# Side-chain changes in a nanobody designed against Vibrio LuxU

Target, the phosphorelay protein LuxU: MELINKNKIAHLAQEIGEENVPILLDIFLSELSAYTQKLADQNLPDKIEYLKDISHALKSSAASFGADKLCAKAVDIDSKGKANCIFDEAEEVAAMRALIEETHRCYCHLMD

Starting nanobody: EVQLVESGGGLVQAGGSLRLSCVASGITIDGKFLAWYRQPPGNERDWVATIGVITIRYADSVKGRFTVSRDNAKNTLYLQMNSLEPEDTATYYCWDFANKIWGQGTLVTVSS

The predicted pose of the binder on its target:
């Protein structure tokens, strides 16, 4: 499973025009940065609830931009949340933060 | 089955305001990236604004005059257009990135 599926980015460019892809990537990257900042915030009162919320959103956004590893993680968390599974907060938050940060870096290099 | 329907267009004097709506059916907009585009008469479709889950971006030509928002409970995307100019005359479309669906458009005419 690839971190970034470039074919999905190419298909997006075909549908909305190549000139619009950097605009959409900027928005996606801004959301990823906001997610990692919130997950790192020691004052966030319910990190698991936030993790579930962003995973629901990431299922769609990560799929659209070809972030296949991030999408798969988001699907896993969203499914576990809907099944009322118990989360290891520290493990799950750290794993999601690391994957978002890795994904963010990869898109930044792609845009260079 | 999946539809986006724009409304709220009409004839308005320069300096006036309009609010456009885009009602989604067959999908939920919660967690989705959505956009407004516009097509001036005889021209290509131009990007206006994009709303992610937490981030918003605007084309330079509309910054400070247009505001995009969403109401997840009503499954509706909005575009508030203030200080309208004749150059804003266009058919306005909403776009859903995940399902790759355009609405049918609503015509805005700004007279001088």

The site was a helical surface with a hydrophobic patch (L12, I16, I23, L24, I27, F28, F65) bordered by polar residues, including E15, D26, E31 and S60. Initially, binder F33, W47, T50, W95 and F97 lay against this patch, while the CDR2 backbone hydrogen-bonded to target E31.

All structures and outcomes are model predictions, untested by experiment. Numbering is sequential along each chain, without an antibody scheme. Each trial altered the binder and was compared with the parent, the best design up to that point.

## 1. G31F/T50V

With G31F/T50V, predicted affinity stayed about where it was. In CDR1, F31 reached target D53, H56 and A57, although neighbouring K32 lost target S60. In CDR2, V50 touched target L24 and I27, as threonine had. The added contact brought no net benefit, and the parent was kept.

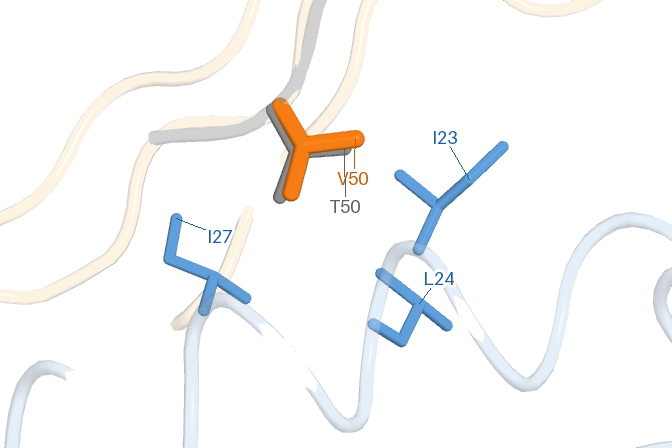
T50V with target I23, L24 and I27; close-ups show the old side chain in gray, the new in orange and target residues in blue. The close-ups each come from a single predicted structure, whose polar contacts are dashed; some don't hold up in repeat predictions, and the text doesn't count them.

## 2. V53T/F97A

Predicted binding under V53T/F97A was greatly improved, and this variant became the parent. In CDR2, T53 kept the backbone hydrogen bond to target E31, and its hydroxyl allowed new bonds to E31 and Y35. Shrinking F97 in CDR3 gave up target L24, which binder W95 took over, while framework Y37 gained target I16. Better polar pairing, better fit or both may have contributed.

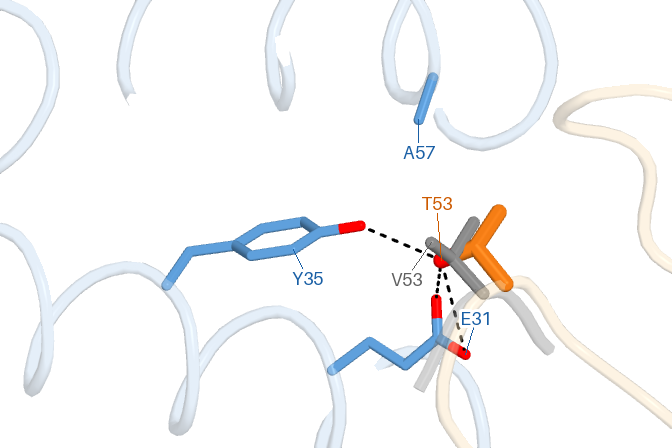
V53T with target E31, Y35 and A57.

## 3. G52D/T55H

The G52D/T55H variant was predicted to bind far more weakly than the parent and was discarded. It could not be placed reliably on the target. In the parent's CDR2, G52 had grazed target E31 and T55 had hydrogen-bonded to it. Aspartate could repel that glutamate, and histidine removed the threonine hydroxyl.

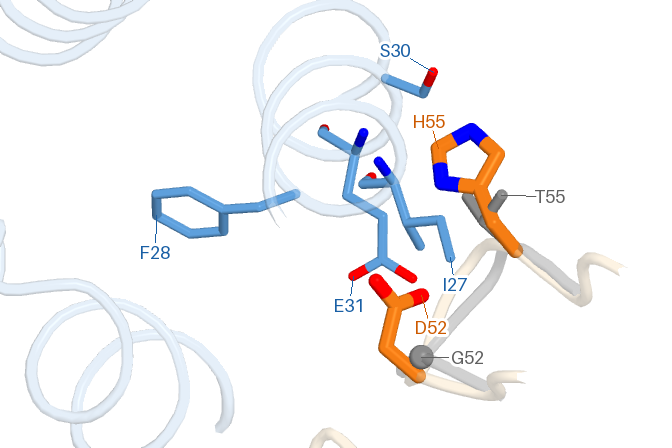
T55H and G52D, laid onto the parent's pose, with target I27, F28, S30 and E31.

## 4. G52A/R57F

The modelled affinity of G52A/R57F was lower than the parent's, so neither change was kept. A52 pressed against target E31. In CDR2, F57 retained target I27 but could not reproduce arginine's salt bridge to D26 or hydrogen bond to S30. Framework E44 also approached the like-charged target E19.

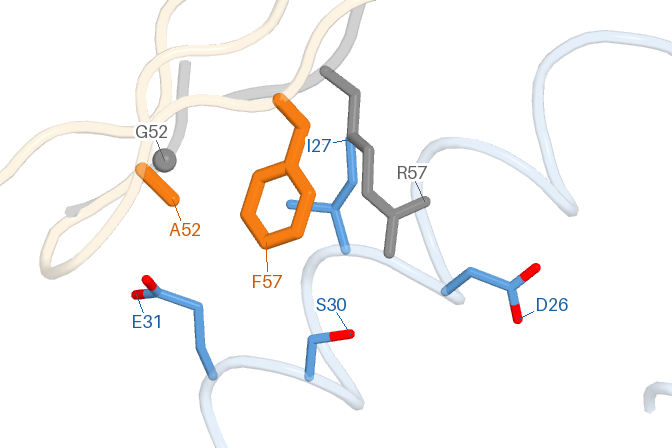
R57F and G52A with target D26, I27, S30 and E31.

## 5. F33M

Predicted affinity after F33M stood below that of the parent. Methionine at this CDR1 position kept target I27, F28 and F65 and gained L24, but lost E31 and S61. The flat, rigid ring probably filled the space better than a flexible chain, and F33 was retained.

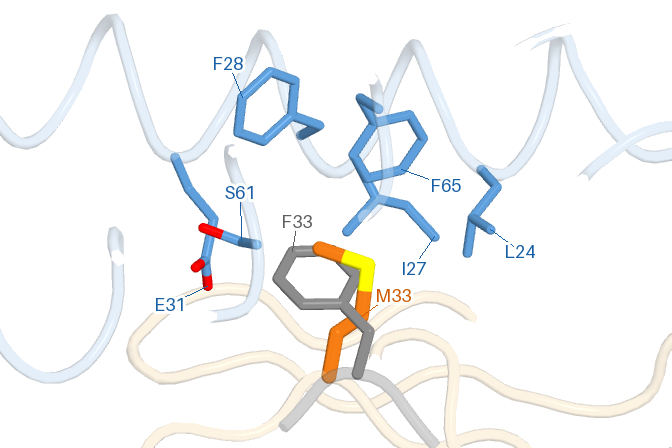
F33M with target L24, I27, F28, E31, S61 and F65.

## 6. W95F

Variant W95F behaved in the model as a compromised binder and was dropped. At the base of CDR3, phenylalanine still met target L12, E15 and I16 but no longer reached L24. Binder T50 picked up L24, apparently without making up for the smaller ring.

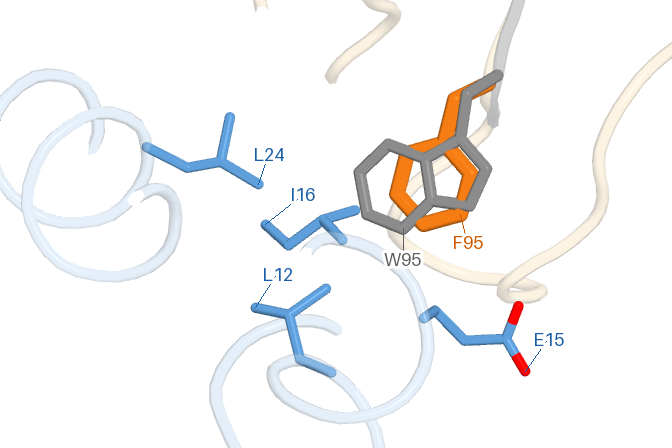
W95F with target L12, E15, I16 and L24.

## 7. K32L

With K32L, computed affinity was essentially unchanged, and the parent stood. Lysine in CDR1 had rested against target S60, whereas leucine only brushed it. Neither that contact nor the charge seemed to matter much.

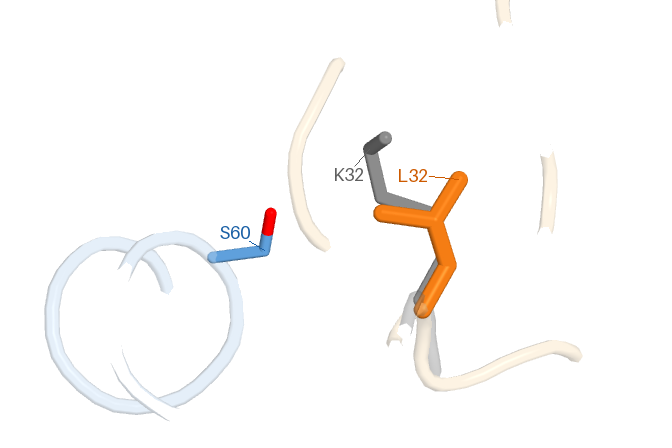
K32L with target S60.

## 8. G52E

Predicted binding under G52E was severely impaired, and the change was rejected. No dependable binding arrangement emerged. This single change showed how sensitive position 52 was, probably because glutamate brought both bulk and negative charge next to target E31.

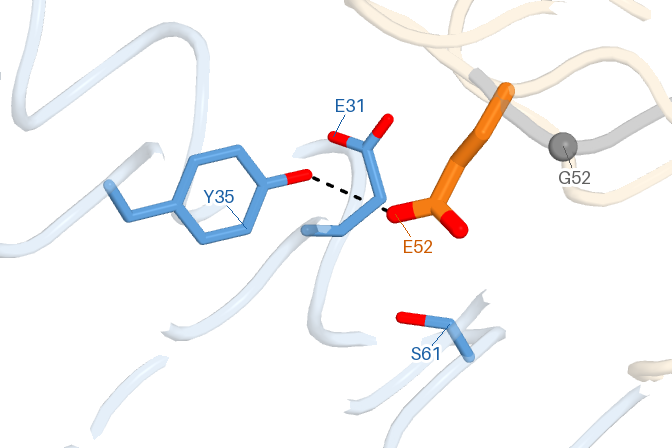
G52E with target E31, Y35 and S61.

## 9. G52L/K100R

In the G52L/K100R variant, modelled binding was much weaker than in the parent, which was kept. L52 contacted target I27, E31 and S61, while binder F33 lost I27, F28 and E31, suggesting that leucine crowded out the ring. In CDR3, R100 gave up target L12 and formed a salt bridge with E15, which did not rescue the variant.

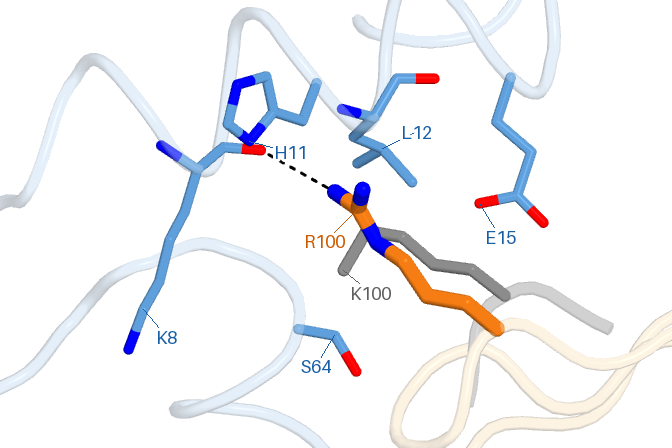
K100R with target K8, H11, L12, E15 and S64.

## 10. I54F

The predicted affinity of I54F was higher than the parent's, and the change was carried forward. F54 in CDR2 preserved the backbone hydrogen bond to target E31 and extended onto A34 and Y35. The broader nonpolar contact apparently outweighed the loss of binder T53's hydrogen bond to Y35.

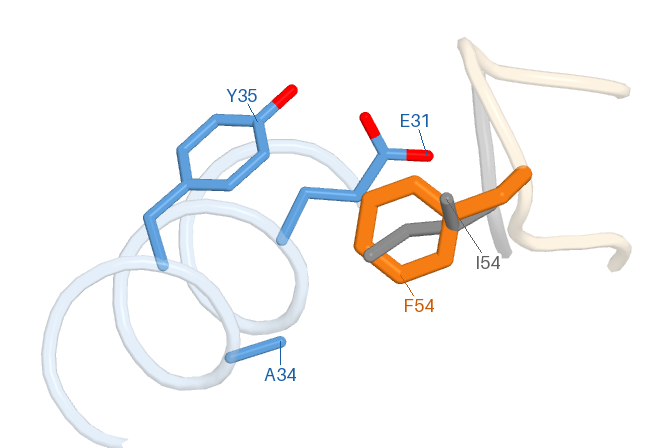
I54F with target E31, A34 and Y35.

## 11. R57L

Computed affinity after R57L stood below that of the parent, so arginine stayed. Leucine maintained contact with target I27 but lost the salt bridge to D26. A long, positively charged side chain seemed better suited to this acidic edge of the patch.

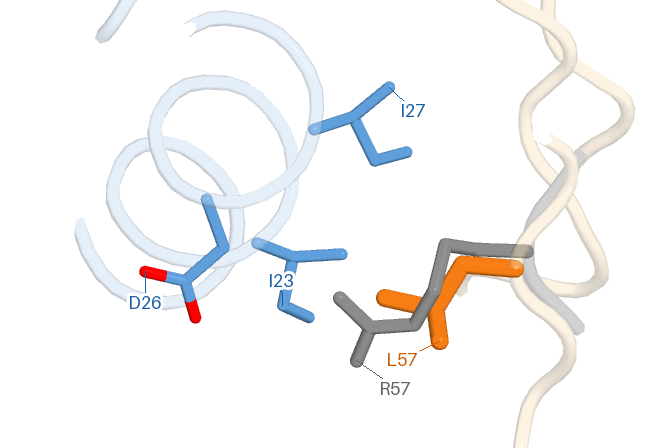
R57L with target I23, D26 and I27.

## 12. T50G/G52T

Variant T50G/G52T behaved in the model as a severely compromised binder and was abandoned. Its position on the target was uncertain. Glycine removed the side chain that had touched target I27, while threonine added a branched group beside target E31. Either could have disrupted the seating of CDR2.

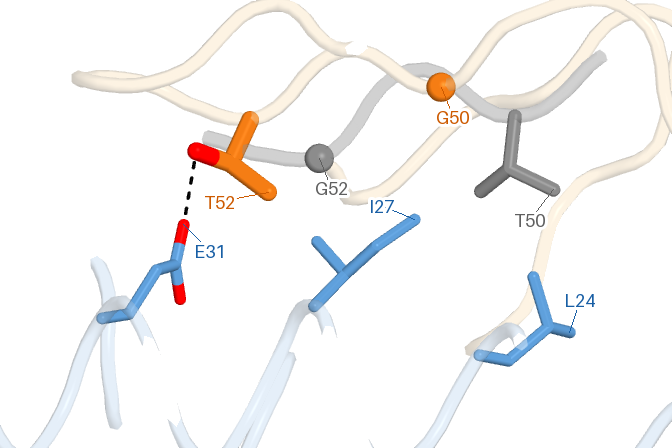
G52T and T50G with target L24, I27 and E31.

## 13. A98Q/K100Q

With A98Q/K100Q, predicted affinity rose, and the variant became the parent. In CDR3, A98 had only skimmed target S60 and S64, whereas Q98 hydrogen-bonded to S60 and made backbone hydrogen bonds with K8 and S64. Q100 kept lysine's contacts with target H11, L12 and E15. The new bonds offered a plausible explanation, but neither change was tried alone.

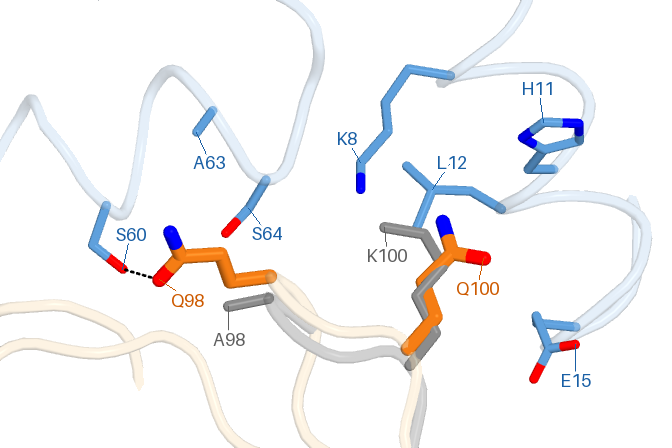
K100Q and A98Q with target K8, H11, L12, E15, S60, A63 and S64.

## 14. F54K/R57L

Modelled binding under F54K/R57L was greatly impaired, and the parent was retained. K54 kept the backbone hydrogen bond to target E31 but lost the ring's packing against E31, A34 and Y35. L57 touched target I27, as arginine did in this parent. The lost aromatic contact probably compounded the cost of R57L seen earlier.

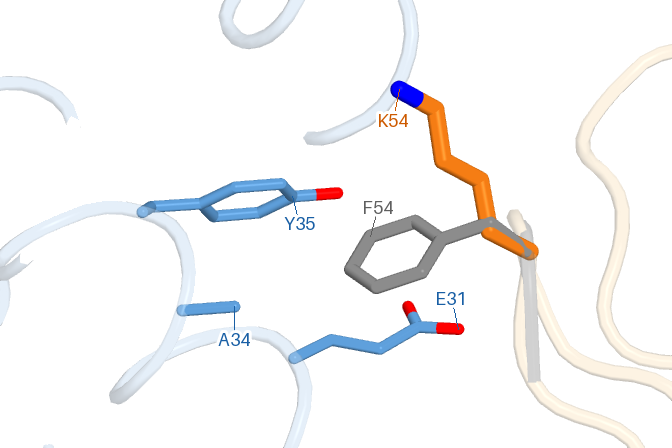
F54K with target E31, A34 and Y35.

## 15. F33D/T50V

The F33D/T50V variant was predicted to bind much more weakly than the parent and was set aside. Of the ring's packing partners, D33 kept only target F65, and it placed a negative charge near E31. V50 retained target I27 and added L24. Since T50V had been tolerated alongside G31F, aspartate in the hydrophobic patch was the likelier cause.

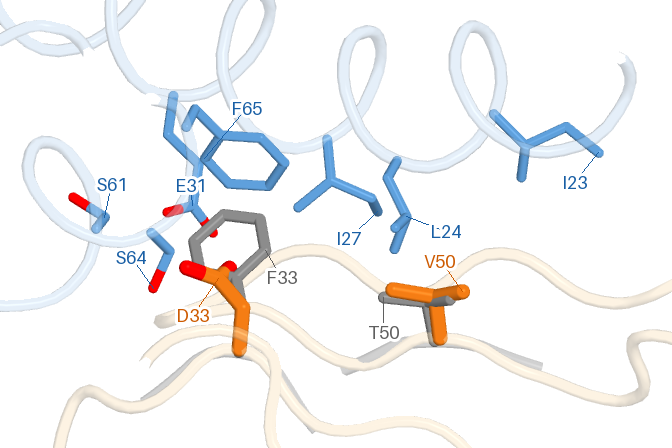
F33D and T50V with target I23, L24, I27, E31, S61, S64 and F65.

## 16. R57I/W95F

The computed affinity of R57I/W95F was lower than the parent's, and it was not adopted. I57 kept target I27, while F95 touched target E15 but again fell short of L24. New hydrogen bonds from binder K32 to target S60 and binder Q100 to the target K8 backbone did not compensate.

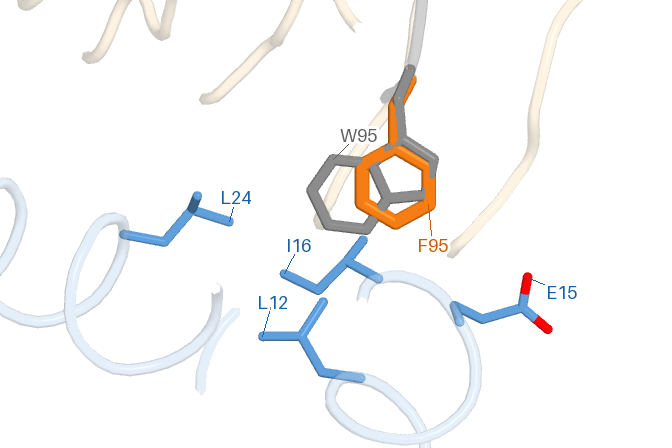
W95F with target L12, E15, I16 and L24.

## 17. R57L/W95I

Predicted affinity after R57L/W95I stood far below that of the parent, which was kept. L57 lay against target D26 and I27, but I95 made no lasting contact where tryptophan had covered target L12, I16 and L24. Binder Y37 also lost target I16, and Q98 lost its backbone bond to target K8. Isoleucine was probably too small to span the patch.

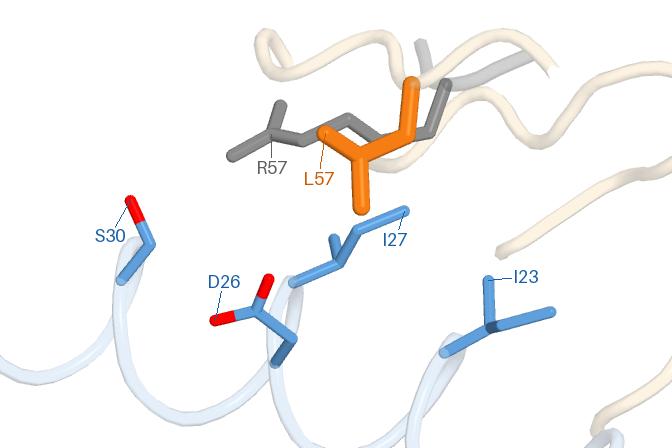
R57L with target I23, D26, I27 and S30.

## Final design and target preferences

The best design, V53T/I54F/F97A/A98Q/K100Q, had a confidently modelled interface and was predicted to bind far better than the starting nanobody.

Final sequence: EVQLVESGGGLVQAGGSLRLSCVASGITIDGKFLAWYRQPPGNERDWVATIGTFTIRYADSVKGRFTVSRDNAKNTLYLQMNSLEPEDTATYYCWDAQNQIWGQGTLVTVSS

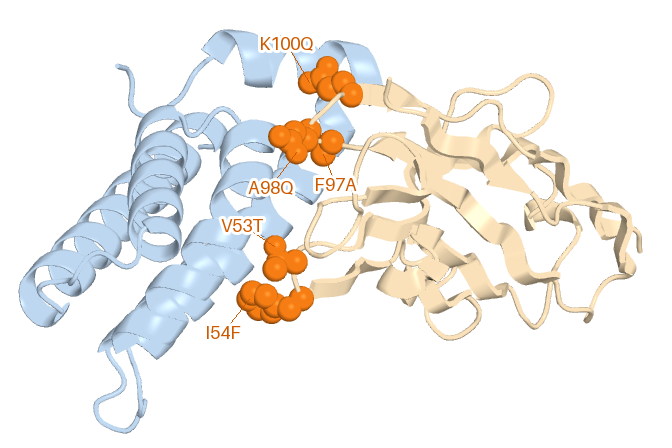
The final complex, with the target in pale blue, the binder in pale orange and side chains that differ from the start as orange spheres.

The predictions favored large aromatic side chains at three binder positions: F33 against target I27, F28 and F65; W95 across target L12, I16 and L24; and F54 against target A34 and Y35. Around target E31, they favored backbone hydrogen bonds from binder positions 53 to 55, with threonine hydroxyls at 53 and 55 and glycine at 52. Binder Q98 suited the polar rim at target K8, S60 and S64. The benefits of T53 and Q98 were seen only together with A97 and Q100, respectively. Arginine was preferred at 57, although its salt bridge to target D26 was absent from the final model.

The predictions argued against any side chain tried at 52, acidic residues near target E31, smaller or charged replacements for the three aromatics, and hydrophobic replacements for R57. Binder positions 31 and 32 appeared more tolerant, but the changes tried there brought no predicted gain.